# Variants of a minibinder against aldoketomutase

Target, aldoketomutase: MADKDAAKGVRPSVYGFGIGVSDLKRSNAFYTELLGMKRVMDFSLSHMDEIVLLYPDGGSSLVLMHWTDGSTRDYANNPVKIVVRLEDPKAVADKIRAAGYRIIREPEPAPEVGGFIVGFAKDPDGYLVELLDAKQS

Starting binder: MSELEREVVRKFAKEEYGYSDEEVAKFLKASPNALDEWFADAKTVEEYIAVLRKYMPIYERVKPLLFN

Structure prediction before any mutation:
């Protein structure tokens, strides 16, 4: 009899999502060099260039998108929150600050979520990045 | 990417992942900048192989998403 758990790998999931960025090289450096993601693929489509990013050990892909078709795009301060789980969110926040990006909240215990470490930063286009401590799962 | 790096990638993908020549060419076309970043601190063939072994699974995980 087939195990029902063997079929769970075909269930819907958030496989990835895209964000528009004003500068692919700058945003790639932010997510790979500061946040520890790895670049996996580049795509050049007729109307945009894309960089696909992942953490090696799992999770959804993050796709950086930059329009190349001459259209006007408002990349700044869109109401999107990117949430990452990190082995050392304090060290990542230090890297983000040293690179000149805003830290909205130092990674510290947050009573509203049961004392889990929560930090916040802004990426190069102003996207909110929530920095969680993976060790508190 | 250097010619040495390309040959290491080709051999690794074929031998450890069973890639055809066409599949190797697609990988090298899609991911040259990723490979440069993966290899940034590697200097020897042994180190290139270790990097590929570590990160090749993420290429395997995403290629159906982007090539369909």
């Amino acid at each position: 009899m087939a195990d029902k758990d063997a079929a769970k790998g075909v269930r819907p999931s958030v496989y990835g999502f895209g964000i528009g960025v004003s500068d692919l090289k700058r945003s790639n450096a932010f997510y790979t060099e500061l946040l520890g993601m790895k670049r996996v693929m580049d795509f050049s489509l007729s109307h945009m260039d894309e960089i696909v990013l992942l953490y090696p050990d799992g999770g959804s892909s993050l796709v950086l998108m930059h329009w190349t078709d001459g259209s006007t795009r408002d990349y700044a301060n869109n109401p999107v929150k990117i949430v990452v789980r990190l082995e050392d969110p304090k060290a990542v926040a230090d890297k983000i600050r040293a690179a000149g990006y805003r830290i909205i909240r130092e990674p510290e215990p947050a009573p509203e979520v049961g004392g889990f470490i929560v930090g916040f930063a802004k990426d190069p286009d102003g996207y909110l990045v929530e920095l969680l401590d993976a060790k508190q799962s | 990417m250097s010619e040495l790096e390309r040959e290491v990638v080709r051999k690794f993908a074929k031998e450890e992942y069973g890639y055809s020549d066409e599949e190797v060419a697609k990988f090298l076309k899609a991911s040259p900048n990723a490979l440069d970043e993966w290899f940034a601190d590697a200097k020897t063939v042994e180190e290139y192989i270790a990097v590929l072994r570590k990160y090749m699974p993420i290429y395997e995980r995403v290629k159906p998403l982007l090539f369909n």

All structures and binding effects here are computed, not measured.

## L65->M

Problem: Is any binding penalty predicted for L65->M, in the binder's third helix?

Solution: None, and no bonus either. Methionine rests against target loop residue Y15 just as leucine does, suggesting that either hydrophobic side chain serves here. The starting binder remains the working design.

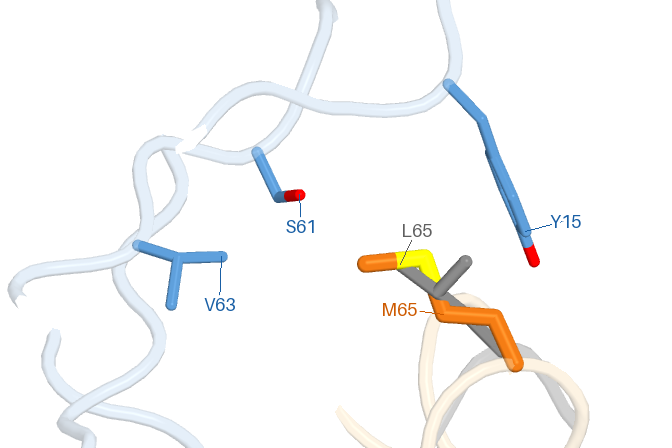
L65->M near target Y15, S61 and V63, with the old side chain gray, the new one orange and target residues blue. In every panel, a dashed line is a polar contact in that particular model; a bond that most other predictions lack is treated as absent in the text.

## I58->M

Problem: Where does I58->M, also in helix 3, stand relative to the working design in predicted binding?

Solution: Far ahead. Isoleucine touches target V40 and P56; methionine keeps both and adds target K38 and L54. Its longer, unbranched chain probably fits this largely nonpolar patch better, outweighing a lost hydrogen bond between binder Y55 and target K38. The working design takes on M58.

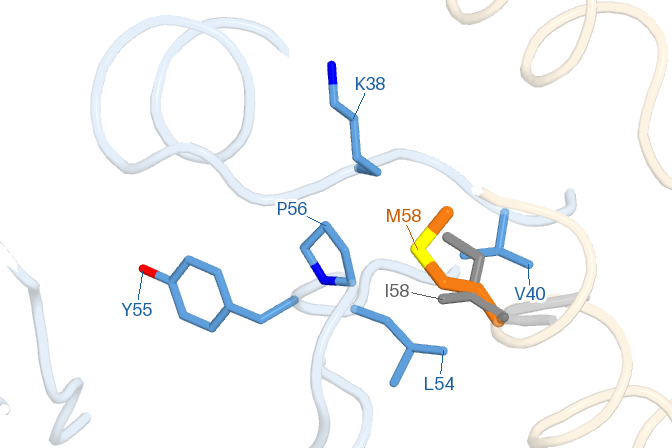
I58->M among target K38, V40, L54 and P56.

## S31->F

Problem: How is predicted binding affected by S31->F, in helix 2?

Solution: Very negatively. Serine hydrogen-bonds to the backbone of target V40, in a strand. The variant cannot be placed reliably on the target, so its contacts are unknown, but phenylalanine lacks the hydroxyl and may be too bulky to sit so close. The binder keeps S31.

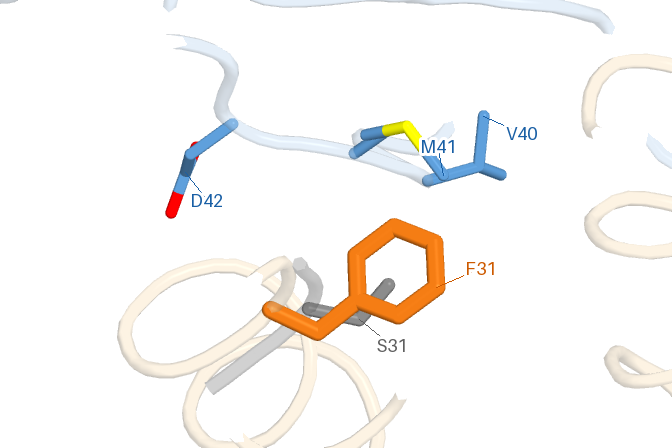
S31->F beside target V40, M41 and D42.

## A34->L + R61->V

Problem: Is A34->L + R61->V expected to help or hurt binding?

Solution: It hurts badly, and both mutations are dropped. Binder A34 nestles against target R39 and V40, while R61 hydrogen-bonds to the target's loop backbone at Y55, P56 and G59. No dependable bound structure emerges for the variant. Leucine may crowd the strand, and valine's side chain cannot hydrogen-bond, so either could be responsible.

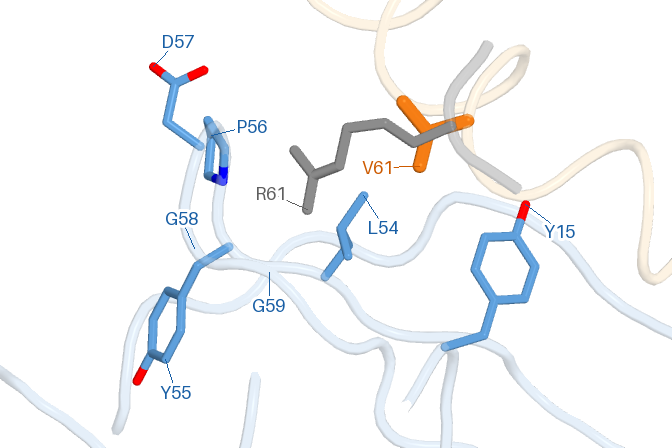
R61->V with target Y15 and residues L54 through G59.

## A34->Y + R61->Y + P64->V

Problem: Does A34->Y + R61->Y + P64->V carry a predicted binding penalty?

Solution: Yes, a large one, so the working design stands. The same alanine and arginine are replaced, along with a proline that only grazes target Y15. The new binding geometry is uncertain. Tyrosine may be too large at 34 and a poor substitute for arginine's several hydrogen-bond donors at 61, but the effects cannot be separated.

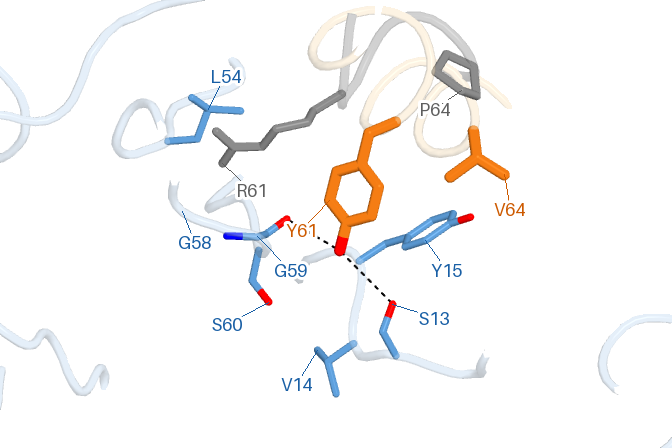
R61->Y and P64->V near target Y15, L54, G58 and G59.

## A30->H + Y55->F

Problem: In computed binding, where does A30->H + Y55->F stand against the working design?

Solution: Ahead, and both mutations are carried forward. In helix 2, histidine retains alanine's backbone hydrogen bond with target D42, adds another to that residue's backbone, and leans on target F43. In helix 3, phenylalanine preserves tyrosine's contacts with target K38 and P56. Elsewhere, binder R61 gains a hydrogen bond to target G58, while binder V62 loses target V52. Histidine's additions are a plausible cause, though neither mutation is tested alone.

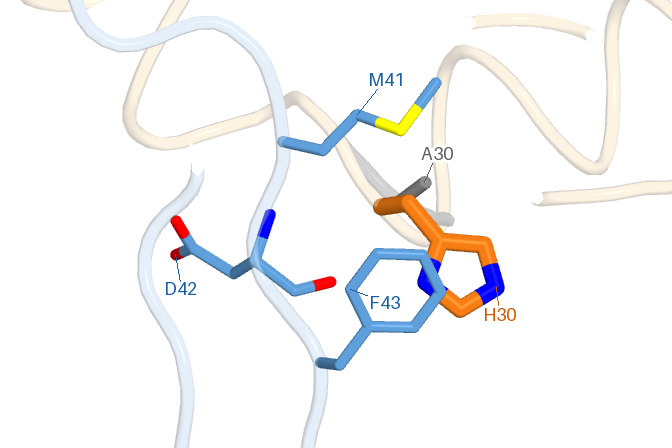
A30->H beside target M41, D42 and F43.

## K54->E + L65->M

Problem: How does modelled binding respond to K54->E + L65->M?

Solution: Hardly at all, and neither mutation is kept. Binder position 54 has no lasting target contact with either charge. M65 adds target V52 to leucine's partners, now Y15 and F43. Other contacts shift both ways, with binder F55 trading target K38 and P56 for V40, so gains and losses may cancel.

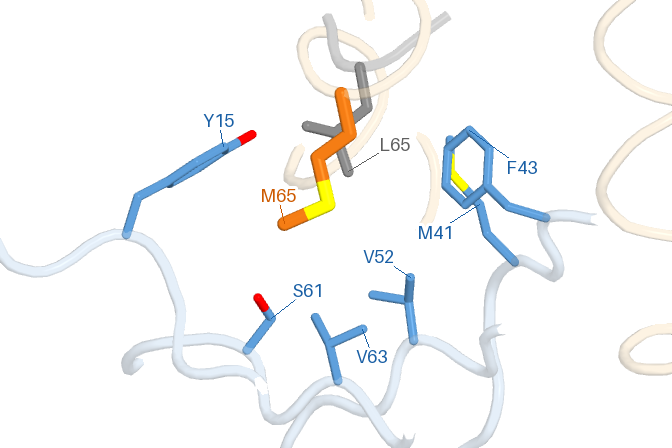
L65->M with target Y15, M41, F43 and V52.

## P32->S + L65->M + F67->N

Problem: Does P32->S + L65->M + F67->N help or hurt predicted binding?

Solution: It helps, and all three join the working design. M65 again reaches target Y15, F43 and V52, while binder positions 32 and 67 make no consistent target contact before or after. The contact changes match those of the previous variant, so they do not explain the gain, and no single mutation can be credited.

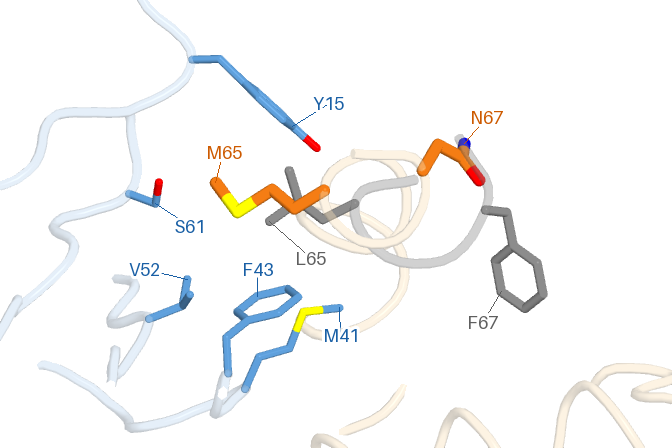
L65->M and F67->N, shown with target Y15, M41, F43 and V52.

## L66->P

Problem: Is a binding penalty expected from L66->P, near the end of helix 3?

Solution: Yes, a penalty, so L66 stays. Leucine covers target M41 and F43, whereas proline holds on to neither. Binder V62, P64 and M65 also lose contact with target V40, Y15 and F43, respectively. Proline lacks the backbone NH that a helix relies on and may distort this stretch.

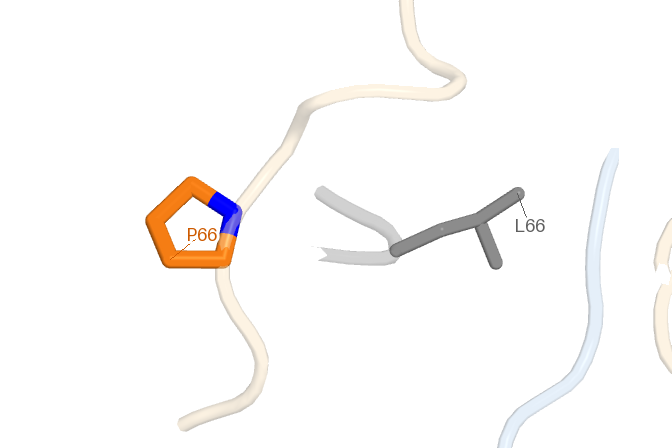
L66->P, with the old binder superimposed on the new pose.

## H30->N + E37->H + L66->H

Problem: Where do the predictions place H30->N + E37->H + L66->H relative to the working design?

Solution: Far behind, and it is set aside. Binder E37, in helix 2, forms a salt bridge with target R39 and a hydrogen bond with target N28; histidine merely brushes R39. N30 keeps the backbone-to-backbone bond with target D42 but loses histidine's extra one, and H66 retains target F43 without M41. Losing the charge pair probably matters, though all three may contribute.

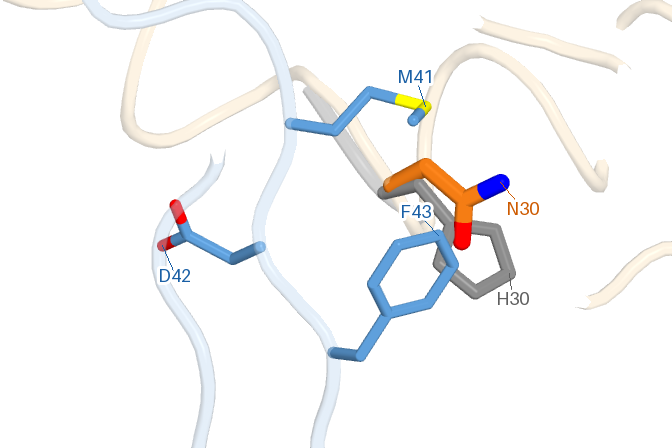
H30->N next to target M41, D42 and F43.

## H30->F + R61->G

Problem: How is computed binding affected by H30->F + R61->G?

Solution: Negatively, so neither is adopted. F30 still touches target F43 and pairs its backbone with target D42, but its ring cannot supply histidine's hydrogen bond. G61 keeps only a backbone bond to target Y15, giving up arginine's contact with target L54 and its hold on the adjoining loop. Lost hydrogen bonds at either site could account for the decline.

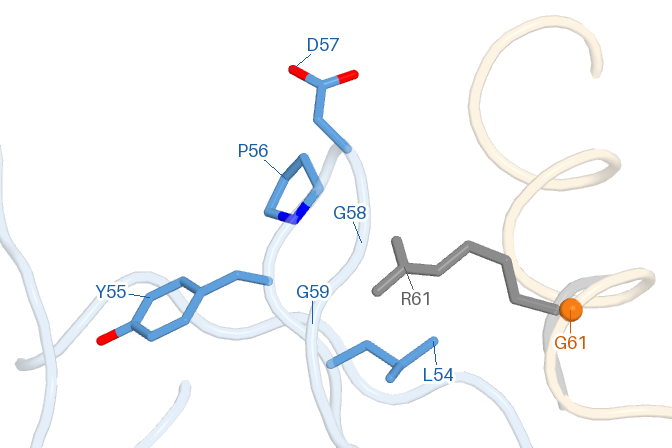
R61->G beside target residues L54 through G59.

## A34->G

Problem: Does A34->G, in helix 2, help or hurt modelled binding?

Solution: It hurts, and alanine stays. Its methyl group fits against target R39 and V40, while glycine scarcely reaches R39. Binder V62 also loses target V40. Removing the methyl probably leaves a gap, and glycine may loosen the helix as well.

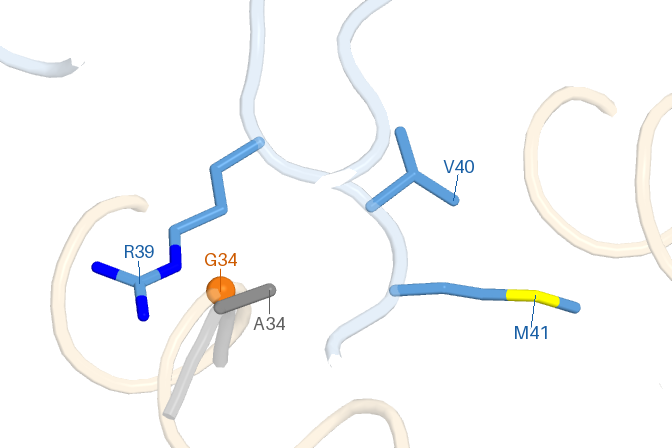
A34->G facing target R39, V40 and M41.

## E37->K + R61->E

Problem: Is there a computed binding penalty for E37->K + R61->E?

Solution: Yes, a heavy one, and both charge reversals are discarded. K37 gives up target N28 and R39 and pairs with target E33 instead. E61 retains target Y15 and L54 but loses the hydrogen bonds to the loop spanning Y55 to G59. Target R39 probably repels lysine, and glutamate cannot donate hydrogen bonds to backbone carbonyls, though each mutation's share is unknown.

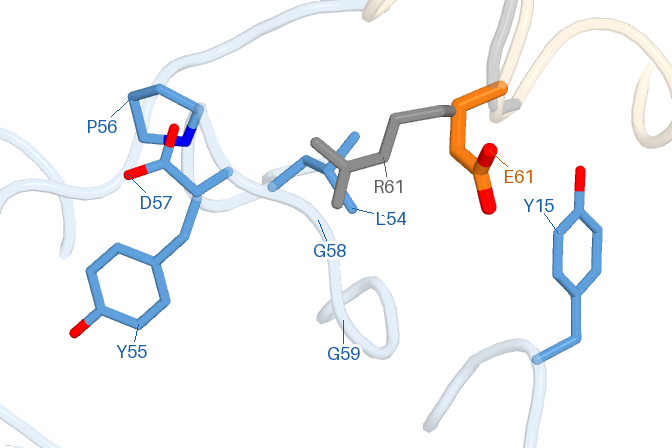
R61->E with target Y15 and residues L54 through G59.

## N33->L + E37->Y + M58->R

Problem: Where does N33->L + E37->Y + M58->R fall in expected binding?

Solution: Far behind the working design, which is unchanged. L33 touches target D42 without asparagine's hydrogen bond. Y37 lies against target R39 without the salt bridge or the bond to target N28. R58 gains a salt bridge with target D57 and a hydrogen bond to the P56 backbone, but leaves K38 and V40, while binder R61 and V62 lose target L54. The new polar contacts apparently cannot repay the combined losses.

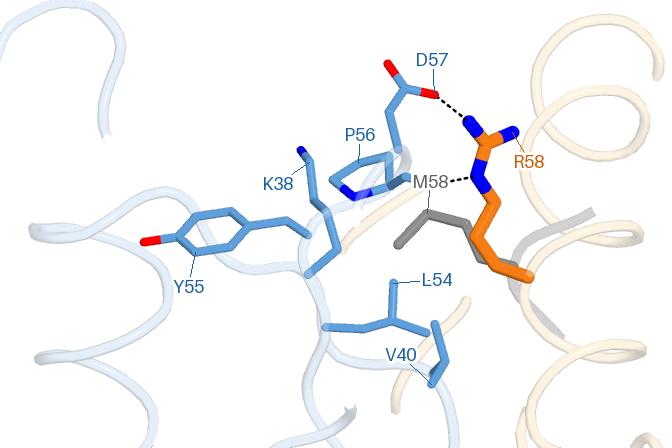
M58->R among target K38, V40, L54, P56 and D57.

## L66->T

Problem: How is predicted binding affected by L66->T?

Solution: It isn't, really, and the working design keeps leucine. Threonine still meets target M41 and F43, although binder V62 slips away from target V52. Taken with the proline variant, this suggests that a smaller residue is acceptable while it reaches both partners and preserves the helix.

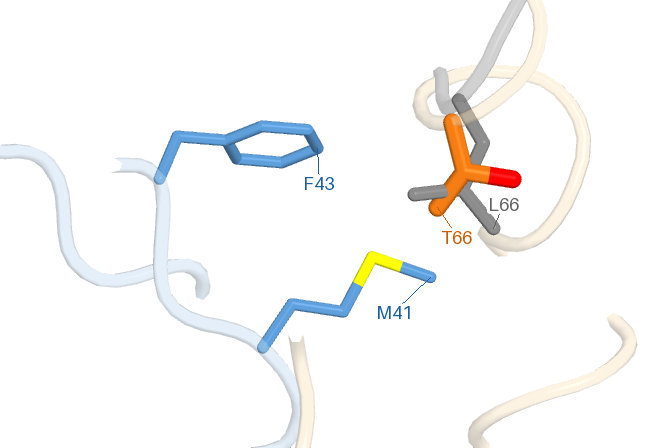
L66->T against target M41 and F43.

## N33->L + E37->D + L66->S

Problem: Is N33->L + E37->D + L66->S predicted to help or hurt binding?

Solution: It hurts, and none of the mutations is kept. L33 again forfeits the hydrogen bond to target D42, and S66 touches target F43 but not M41. The shorter D37 keeps the salt bridge with target R39 but loses the packing against it and the bond to target N28. The surviving charge pair may explain why this variant suffers less than the others mutated at 37, although their accompanying mutations differ.

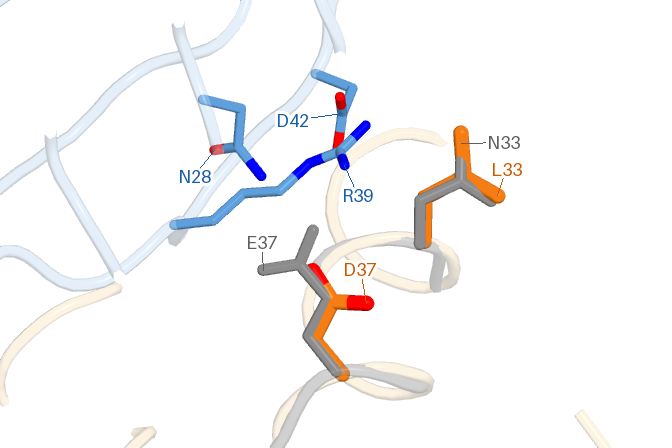
E37->D and N33->L near target N28, R39 and D42.

## The resulting design

The best design overall carries A30->H + P32->S + Y55->F + I58->M + L65->M + F67->N. It has a confidently modelled interface and is predicted to bind far better than the starting binder.

Final binder: MSELEREVVRKFAKEEYGYSDEEVAKFLKHSSNALDEWFADAKTVEEYIAVLRKFMPMYERVKPMLNN

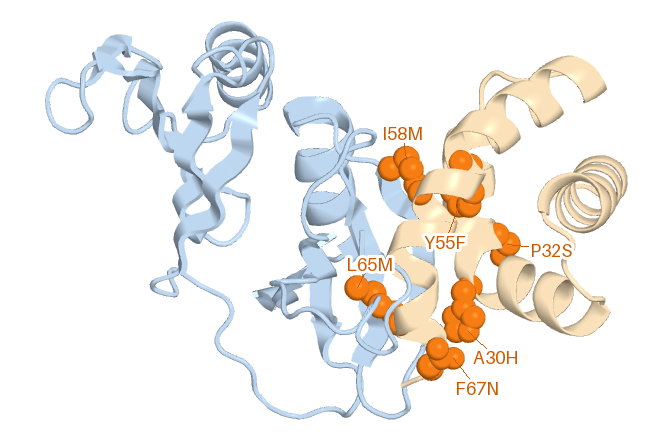
The final complex, with the target pale blue, the binder pale orange and side chains that differ from the start as orange spheres.

## What this target wants from a binder

On helix 3, the predictions favor hydrophobic side chains covering target V40, M41, F43, V52 and L54. Methionine at binder position 58 has the clearest support, and V62 lies across the same surface. Leucine and methionine perform alike at 65, as do leucine and threonine at 66. Arginine appears suited to 61, where it bonds to the target's loop backbone, though it is only replaced alongside other mutations.

On helix 2, they favor a close fit along the target strand from R39 to F43, with serine at binder position 31 and alanine at 34. Combined mutations also point, less firmly, to histidine at 30 and asparagine at 33 for hydrogen bonds with target D42, and to glutamate at 37 for target R39 and N28.

The predictions argue against phenylalanine at binder position 31, glycine at 34 and proline at 66. More tentatively, they discourage bulky residues at 34, arginine at 58, and giving up the acid at 37 or the arginine at 61.